Mutating a nanobody against a PepSY domain-containing protein

The target is a PepSY domain-containing protein from Stappiaceae, possibly one domain of it: MTHSKTCRSVQTGLLASSILIGTGAVAIAQIQTGDTVGTSVSQIAHKLETSGYDIREIEVKNNRIEVDVLLDGTKLEIKVDPRSGEVIRVEID

The starting nanobody, numbered sequentially like the target: QVQLQESGGGLVQAGGSLRLSCAASGSISSKNSTTWYRQAPGKQREWVATMLKSGRLYYASSVEGRFTLSRDNAKNTVYLQMNSLKPEDTAVYYCNLYLEGEEYWGQGTQVTVSS

Computed backbone of the complex, before any changes:
């Protein structure tokens, strides 16, 4: 259990360092602010499902699409701007 | 190469029910995700419901409890059962299919709910 600062147990994987150089697997698995994921529910849901997220809820608001997901047991909320398709924010729940 | 055909729309009184169908033809392999959208005159297209490849179902809050998705894999058809219809459900309903990274749209079917 490599653990350190956050309460997520993670990672394994050798992911502890302050600089993220050696462990590309984690970077591949996590969607981050600024990533492009899609402009519609169907595109976003497809992207998240194929990226290993377990979708729990989808909510469409006037100017954003919010998706509650699980990744490795961690609950996250991903907010997407449907006009650009970019992730506005990823929040831990 | 994949074509979608929506059907089942029509005119119904408030409180009534309709079942929309989205039938896919062409080279459909197996699992796909299907989404319904709707667009009322003068409004932006609105997400209604999604069935993922896994079979998980998600609904917009405005229709949850009234609309139900189901699938008949033998017919490559996804159904949207719409119960307790309200005038605000009046719209053209579009089927969207996501298969192997490609997105397909139907031409739409009109649903009109009279008060």
């Amino acid at each position: 259990m490599t653990h350190s600062k956050t309460c997520r147990s993670v990672q394994t994987g050798l992911l502890a360092s302050s600089i993220l150089i050696g462990t590309g697997a984690v970077a591949i698995a996590q969607i981050q602010t600024g990533d492009t994921v899609g402009t519609s529910v169907s595109q976003i849901a497809h992207k998240l499902e194929t990226s290993g997220y377990d979708i729990r809820e989808i909510e469409v608001k006037n100017n954003r699409i919010e998706v509650d997901v699980l990744l490795d047991g961690t609950k996250l909320e991903i907010k997407v701007d449907p006009r650009s398709g970019e992730v506005i924010r990823v929040e831990i729940d | 190469q994949v074509q979608l055909q929506e059907s089942g729309g029509g005119l119904v009184q408030a409180g009534g029910s309709l079942r929309l169908s989205c039938a896919a033809s062409g080279s459909i392999s197996s699992k796909n995700s299907t989404t319904w959208y709707r667009q009322a005159p003068g409004k932006q297209r609105e997400w209604v419901a999604t069935m993922l490849k896994s079979g998980r179902l998600y609904y917009a809050s405005s229709v949850e409890g009234r609309f139900t998705l189901s699938r008949d894999n033998a017919k490559n058809t996804v159904y949207l059962q719409m119960n307790s219809l309200k005038p605000e459900d009046t719209a053209v309903y579009y089927c969207n299919l996501y298969l192997e990274g490609e997105e397909y749209w139907g031409q739409g079917t009109q649903v009109t709910v009279s008060s």

All structures and changes in binding described here are computed predictions, not measurements.

1. Q: What does p.Arg56Lys + p.Gly101Leu do to the starting design?

A: Predicted affinity is essentially unchanged, and neither mutation is kept. In CDR2, Lys56 preserves arginine's hydrogen bond to the backbone of target Ile55 but loses the salt bridge to target Asp54. New hydrogen bonds from binder Thr35 to target Ser42 and binder Ser54 to target Glu49 may compensate. In CDR3, Leu101 only grazes target His46, as glycine does.

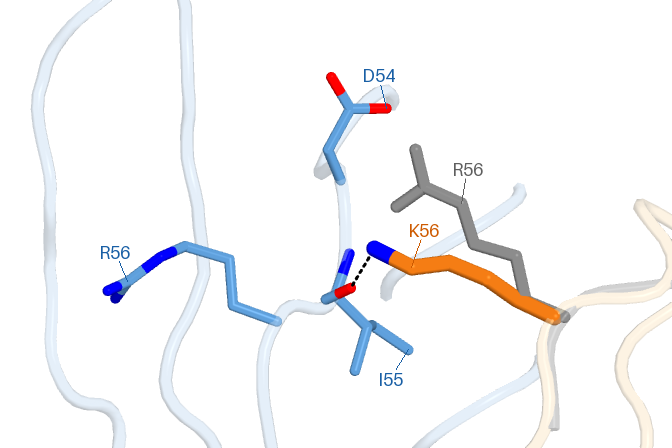
Binder p.Arg56Lys beside target Asp54, Ile55 and Arg56, with the old side chain gray, the new one orange and target residues blue. Throughout, dashed lines are the polar contacts of just the one model drawn; the text follows the consensus of the predictions, so the two can differ.

2. Q: How does p.Ser54Thr + p.Tyr98Leu fare?

A: It is a far poorer predicted binder, with no reliable pose. In the starting design, CDR2's Ser54 only brushes target Glu49, whereas CDR3's Tyr98 lies against Ser42, Gln43 and His46 on the target's helix. Losing that broad ring is a plausible cause, though the mutations are not separated.

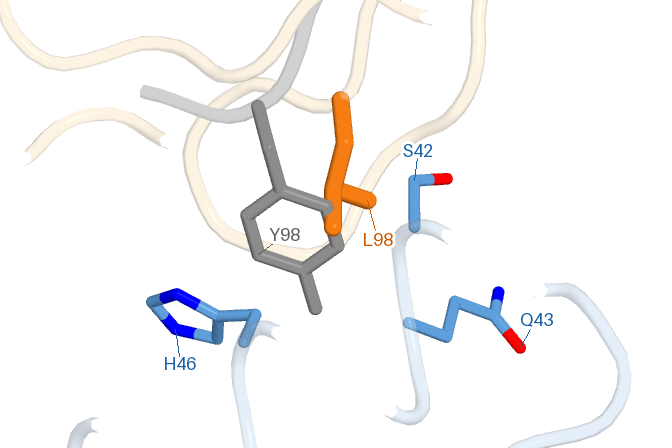
Binder p.Tyr98Leu with target Ser42, Gln43 and His46.

3. Q: What about p.Arg56Val + p.Tyr98His?

A: Predicted affinity falls sharply, and no convincing complex forms. Valine cannot reproduce arginine's salt bridge to target Asp54, and histidine offers the helix a smaller, more polar ring than tyrosine. Either could be responsible.

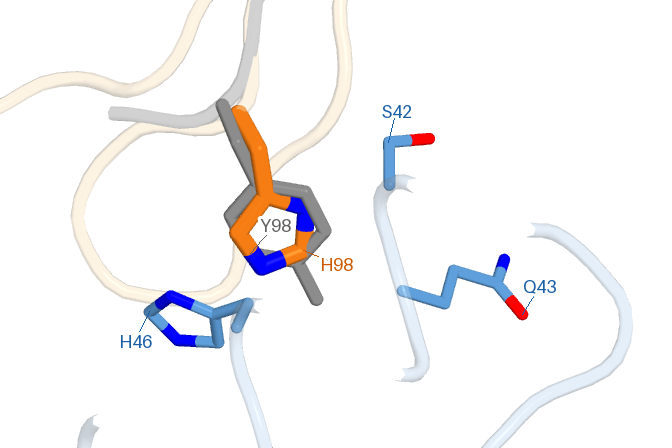
Binder p.Tyr98His, overlaid on the earlier pose, with target Ser42, Gln43 and His46.

4. Q: What follows from p.Ser54His + p.Tyr98Thr?

A: The mutant is far inferior by the score and cannot be placed with confidence. Histidine adds bulk near target Glu49, while threonine is probably too short to cover the helix as Tyr98 does.

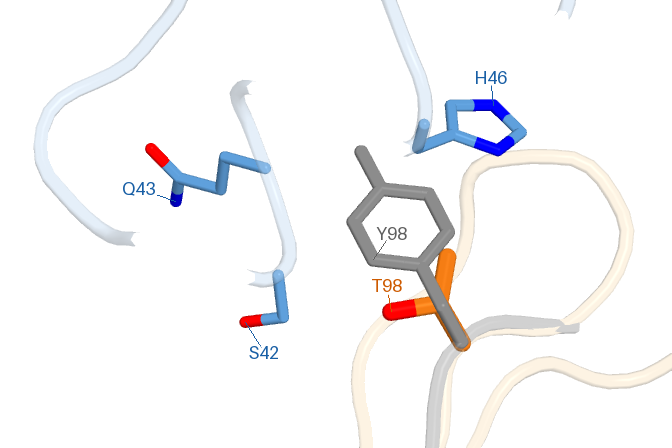
Binder p.Tyr98Thr, overlaid on the earlier pose, with target Ser42, Gln43 and His46.

5. Q: And p.Tyr98Thr + p.Glu103Thr, both in CDR3?

A: The modelled interaction gets much weaker, again without a dependable pose. Binder Glu103 normally hydrogen-bonds to target Ser42 and Gln43, which Tyr98 also touches. Shortening both side chains probably leaves this end of the helix with too little support.

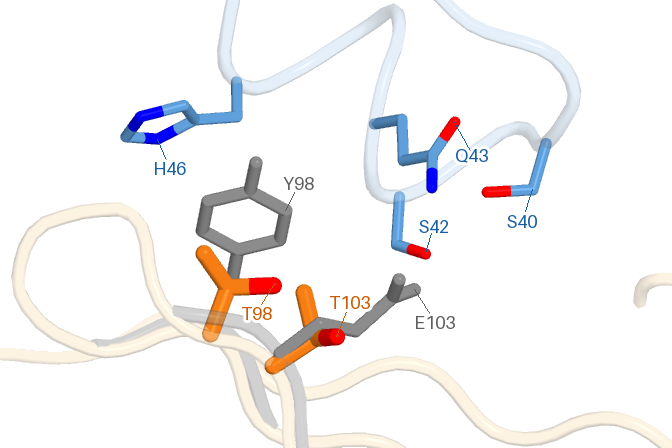
Binder p.Tyr98Thr + p.Glu103Thr, overlaid on the earlier pose, with target Ser40, Ser42, Gln43 and His46.

6. Q: What is the effect of p.Gly101Ile + p.Glu103Gln?

A: Predicted affinity drops steeply, and the pose is uncertain even with Tyr98 intact. Glutamine removes the charge from the partner of target Ser42 and Gln43, and isoleucine may restrict the loop near target His46. Leucine is tolerated at 101 in mutant 1, so bulk alone is an unlikely explanation.

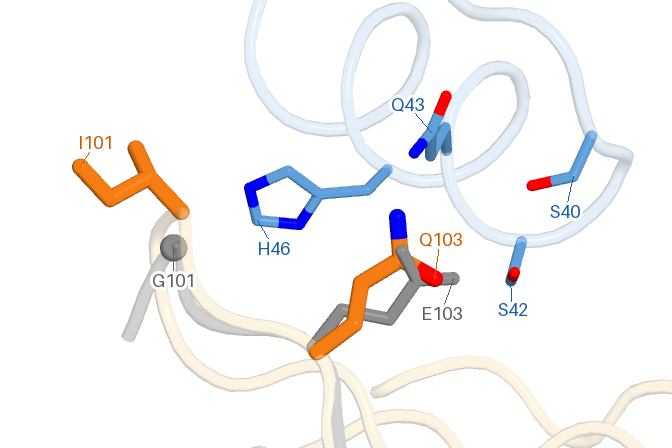
Binder p.Gly101Ile + p.Glu103Gln, overlaid on the earlier pose, with target Ser40, Ser42, Gln43 and His46.

7. Q: Where does p.Thr34Leu + p.Tyr58Phe lead?

A: It is a much better predicted binder and becomes the best design so far. CDR2's Tyr58 hydrogen-bonds to the backbone of target Ile55 and packs against Ile55 and Ile58. Phenylalanine gives up that bond but lies along the target strand from Ile55 through Arg56 and Glu57 to Ile58, suggesting that ring packing matters more than the hydroxyl. Binder Ser33 and Thr35 gain hydrogen bonds to target Glu49 and Ser42, although binder Arg56 now sits near the like-charged target Arg56. CDR1 position 34 has no steady contact before or after, but an indirect contribution remains possible.

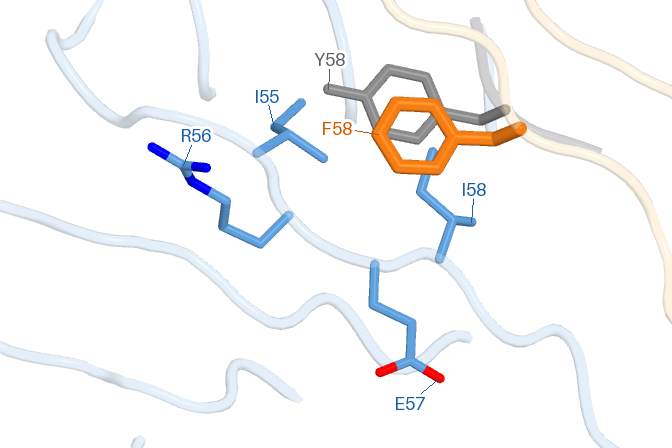
Binder p.Tyr58Phe with target Ile55, Arg56, Glu57 and Ile58.

8. Q: On this new background, what does p.Thr50Leu + p.Tyr98Phe bring?

A: Predicted affinity rises, and both mutations are carried forward. In CDR2, Thr50 just reaches target Val41, while leucine lightly touches Val41, Ala45 and Ile58, a nonpolar patch that should suit it. Phe98 keeps the ring against target Gln43 and His46, though no longer Ser42. Binder Thr35 now packs against Ser42, and the hydrogen bonds just gained by Ser33 and Thr35 disappear. Neither mutation can be credited alone.

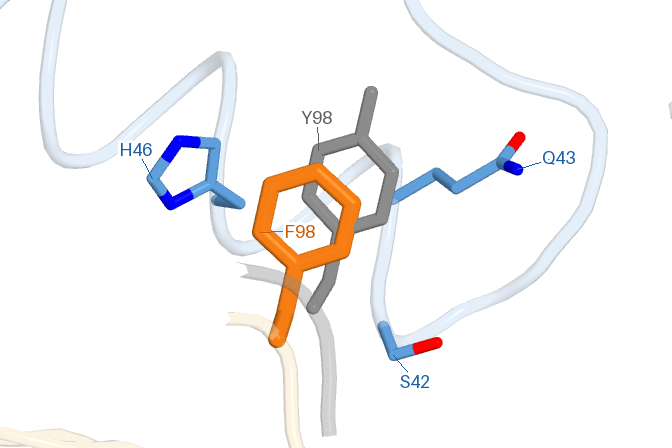
Binder p.Tyr98Phe with target Ser42, Gln43 and His46.

9. Q: How does p.Ser54Thr + p.Phe58Trp compare with the best design so far?

A: It is far inferior by the score. Trp58 still rests on target Arg56 and Glu57 but loses Ile55 and Ile58, and binder Trp47 in the framework also leaves Ile58. The larger ring seems to fit poorly, at a cost that regained hydrogen bonds to target Glu49 and Ile55 do not repay. Position 54 has no steady contact as either residue.

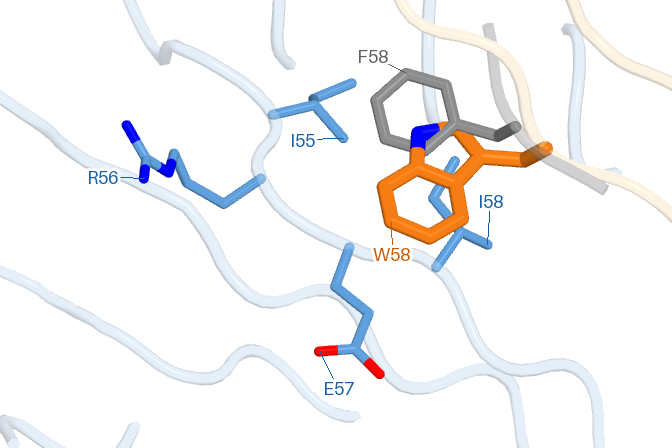
Binder p.Phe58Trp with target Ile55, Arg56, Glu57 and Ile58.

10. Q: What happens with p.Leu50Phe + p.Phe98Asn?

A: The modelled interaction weakens greatly, leaving no trustworthy pose. Phenylalanine may crowd the space by target Val41, Ala45 and Ile58, while small, polar asparagine cannot supply a ring's packing against target Gln43 and His46.

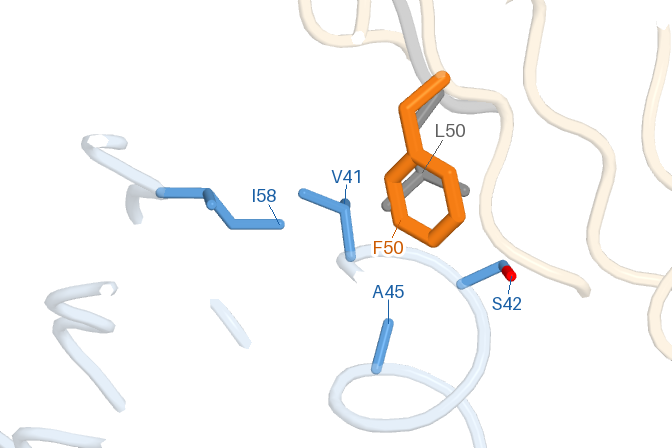
Binder p.Leu50Phe with target Val41, Ser42, Ala45 and Ile58.

11. Q: What comes of p.Phe58Asp + p.Gly101Gln?

A: The mutant is a much poorer predicted binder. Asp58 hydrogen-bonds to the backbone of target Ile58, but of phenylalanine's packing it retains only Glu57, another acid. Binder Trp47 again loses target Ile58, Glu103 loses its bond to target Gln43, and Gln101 makes no lasting contact. New contacts with target Glu49 apparently cannot replace the nonpolar packing.

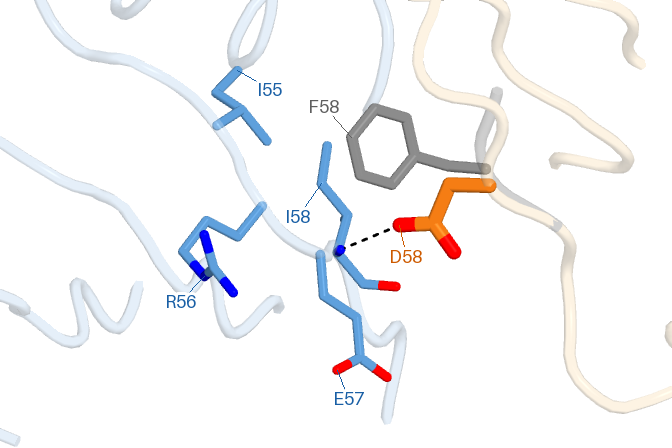
Binder p.Phe58Asp with target Ile55, Arg56, Glu57 and Ile58.

12. Q: What is the result of p.Phe58Trp + p.Asn96Leu?

A: Predicted affinity falls a long way, and no credible pose emerges. Tryptophan may fit the strand poorly, as in mutant 9, and leucine's side chain cannot make the hydrogen bond that CDR3's Asn96 forms with target Ser42.

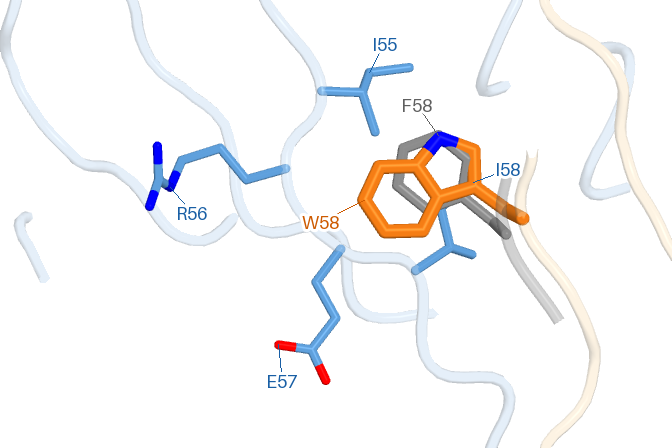
Binder p.Phe58Trp with target Ile55, Arg56, Glu57 and Ile58.

13. Q: Where does p.Lys53Gln + p.Glu103His stand?

A: It is inferior by the score. CDR2's position 53 skims target Glu49 either way, but glutamine lacks the complementary charge. His103 packs against and hydrogen-bonds to target Gln43, yet drops glutamate's bond to Ser42. Binder Thr35 trades packing on Ser42 for a hydrogen bond. The lost charge or the rearrangement around Ser42 could explain the decline.

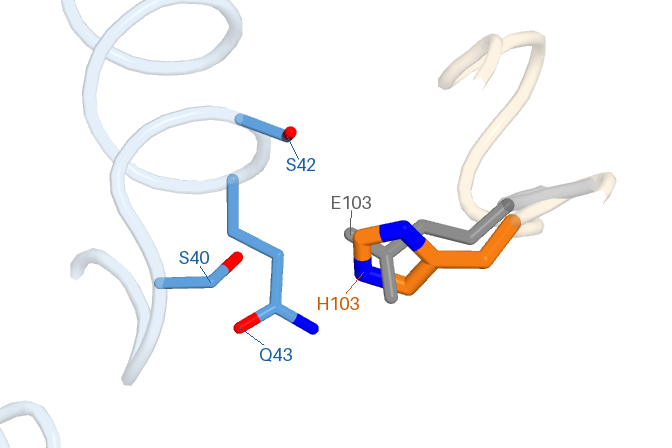
Binder p.Glu103His with target Ser40, Ser42 and Gln43.

14. Q: What does p.Asn32Tyr + p.Arg56Lys change?

A: The modelled interaction gets stronger, making this the best design so far. Binder Arg56 has only its unfavorable proximity to target Arg56. Lysine stays near that charge but restores the salt bridge to target Asp54 and the bond to the Ile55 backbone. Binder Lys53 and Ser54 gain backbone hydrogen bonds to target Glu49, and Lys53 packs against it, while Glu103 loses its bond to target Gln43. CDR1 position 32 has no steady contact as either residue. Since mutant 1 includes the same lysine without a gain, the background or the accompanying mutation probably matters.

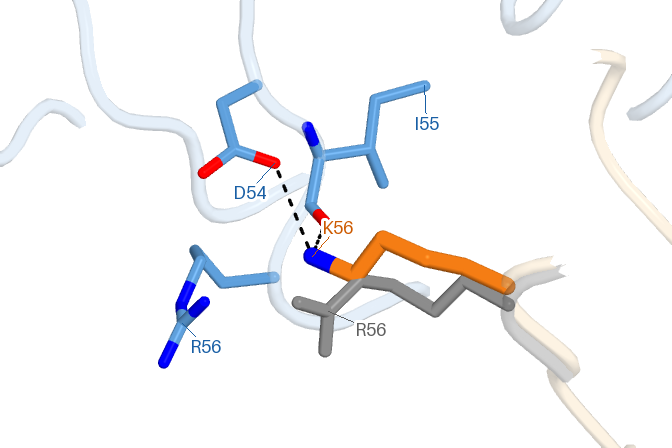
Binder p.Arg56Lys with target Asp54, Ile55 and Arg56.

15. Q: How does p.Ser54Thr + p.Glu103Thr perform?

A: Predicted affinity falls. Thr54 merely brushes target Glu49, and the backbone hydrogen bonds from both 53 and 54 vanish, perhaps because the branched side chain shifts the loop. Thr103 loses glutamate's light contact with target Ser42 and Gln43. Framework Tyr37 also loses a hydrogen bond to target Ser40 and its packing on Ser42, so both ends of the helix appear loosened.

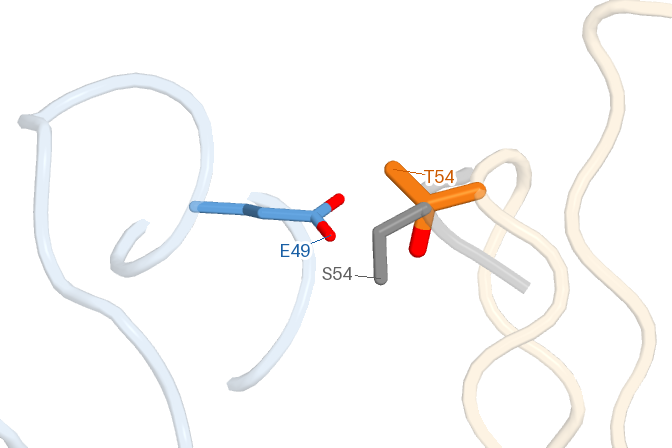
Binder p.Ser54Thr with target Glu49.

16. Q: What about p.Leu50Glu + p.Phe98Gln?

A: This is a far poorer predicted binder, with no well-defined pose. Glutamate would bring a charge to nonpolar target Val41, Ala45 and Ile58. Glutamine removes the ring that, in the best design so far, covers target Ser42, Gln43 and His46. Both are plausible liabilities.

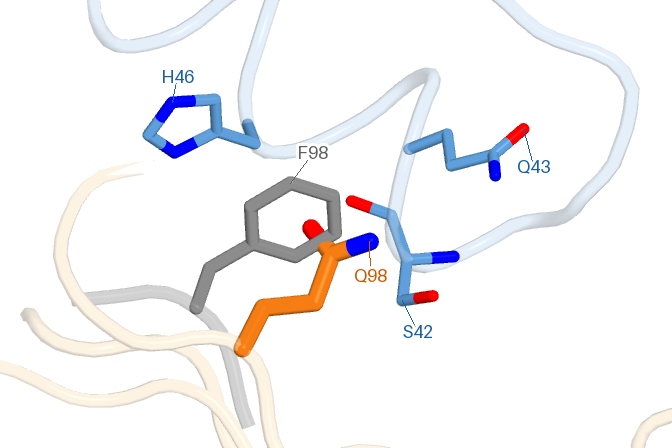
Binder p.Phe98Gln with target Ser42, Gln43 and His46.

17. Q: What does p.Lys53Pro + p.Gly101Leu do?

A: The score is about level, and the mutations are not kept. Proline lacks a backbone NH and gives up lysine's hydrogen bond and packing at target Glu49, resting on His46 instead. Binder Ser33 also engages His46, while Leu101 makes no steady contact and Tyr37 loses some of its hold on target Ser40 and Ser42. Gains and losses seem to cancel.

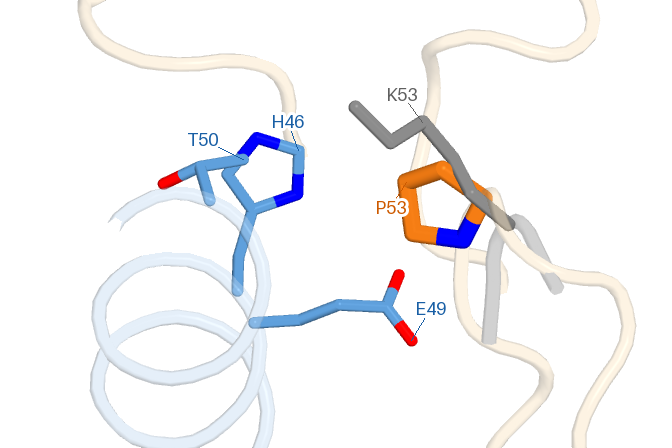
Binder p.Lys53Pro with target His46, Glu49 and Thr50.

18. Q: And p.Lys53Arg + p.Ser54Gln?

A: Predicted affinity holds steady, and the best design so far stands. Both positions keep their backbone hydrogen bonds to target Glu49, and Arg53 retains the packing and adds a salt bridge. That bridge brings no evident net gain, perhaps because water competes for both charges.

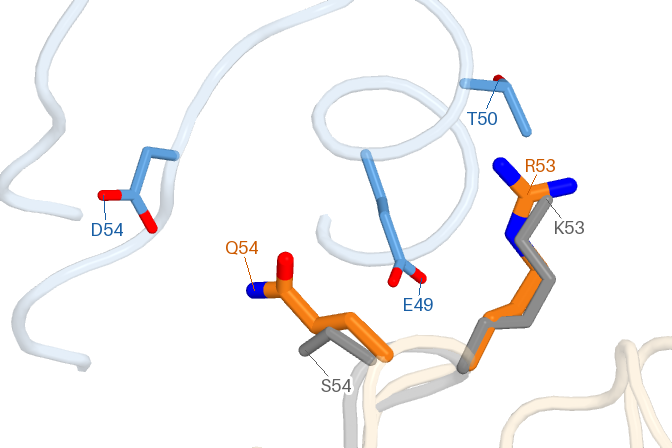
Binder p.Lys53Arg + p.Ser54Gln with target Glu49, Thr50 and Asp54.

The overall best is mutant 14, a far better predicted binder than the start, with a confidently modelled interface. It carries p.Asn32Tyr + p.Thr34Leu + p.Thr50Leu + p.Arg56Lys + p.Tyr58Phe + p.Tyr98Phe: QVQLQESGGGLVQAGGSLRLSCAASGSISSKYSLTWYRQAPGKQREWVALMLKSGKLFYASSVEGRFTLSRDNAKNTVYLQMNSLKPEDTAVYYCNLFLEGEEYWGQGTQVTVSS

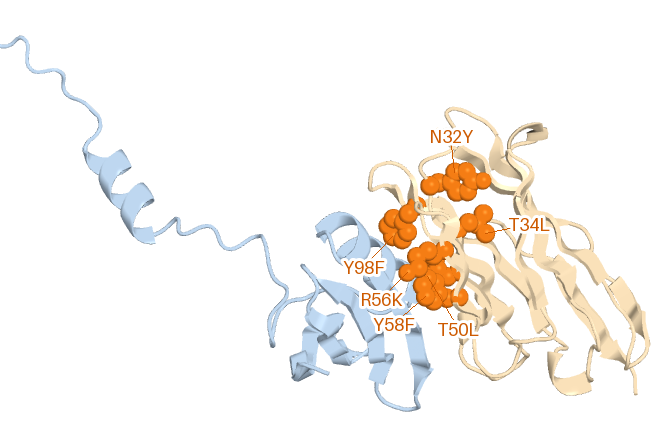
The final complex, target pale blue and binder pale orange, with side chains that differ from the start as orange spheres.

What does this target want from a binder? The mutations come in pairs, so single-position preferences are inferences, but the predictions favor phenylalanine at two sites. Binder Phe58 lies along the target strand from Ile55 to Ile58, and Phe98 covers Ser42, Gln43 and His46 on the helix. Nonpolar side chains appear to suit the surface between them: binder Trp47 meets target Val41, Ile58 and Val60, Leu50 lightly touches the same patch, and Leu52 meets target Glu49 and Ile55.

Around this packing, the favored design keeps binder Tyr37 and Asn96 hydrogen-bonded to target Ser42, with Thr35 alongside. It has a positive side chain at 56 for target Asp54, and a backbone at 53 and 54 that reaches target Glu49, with some freedom in those side chains.

The predictions argue against tryptophan or aspartate at binder position 58, anything but phenylalanine or tyrosine among the residues tried at 98, and phenylalanine or glutamate at 50. Every mutant with Thr54 or without Glu103 is also a poorer predicted binder. Extra polar contacts do not appear to make up for lost ring packing.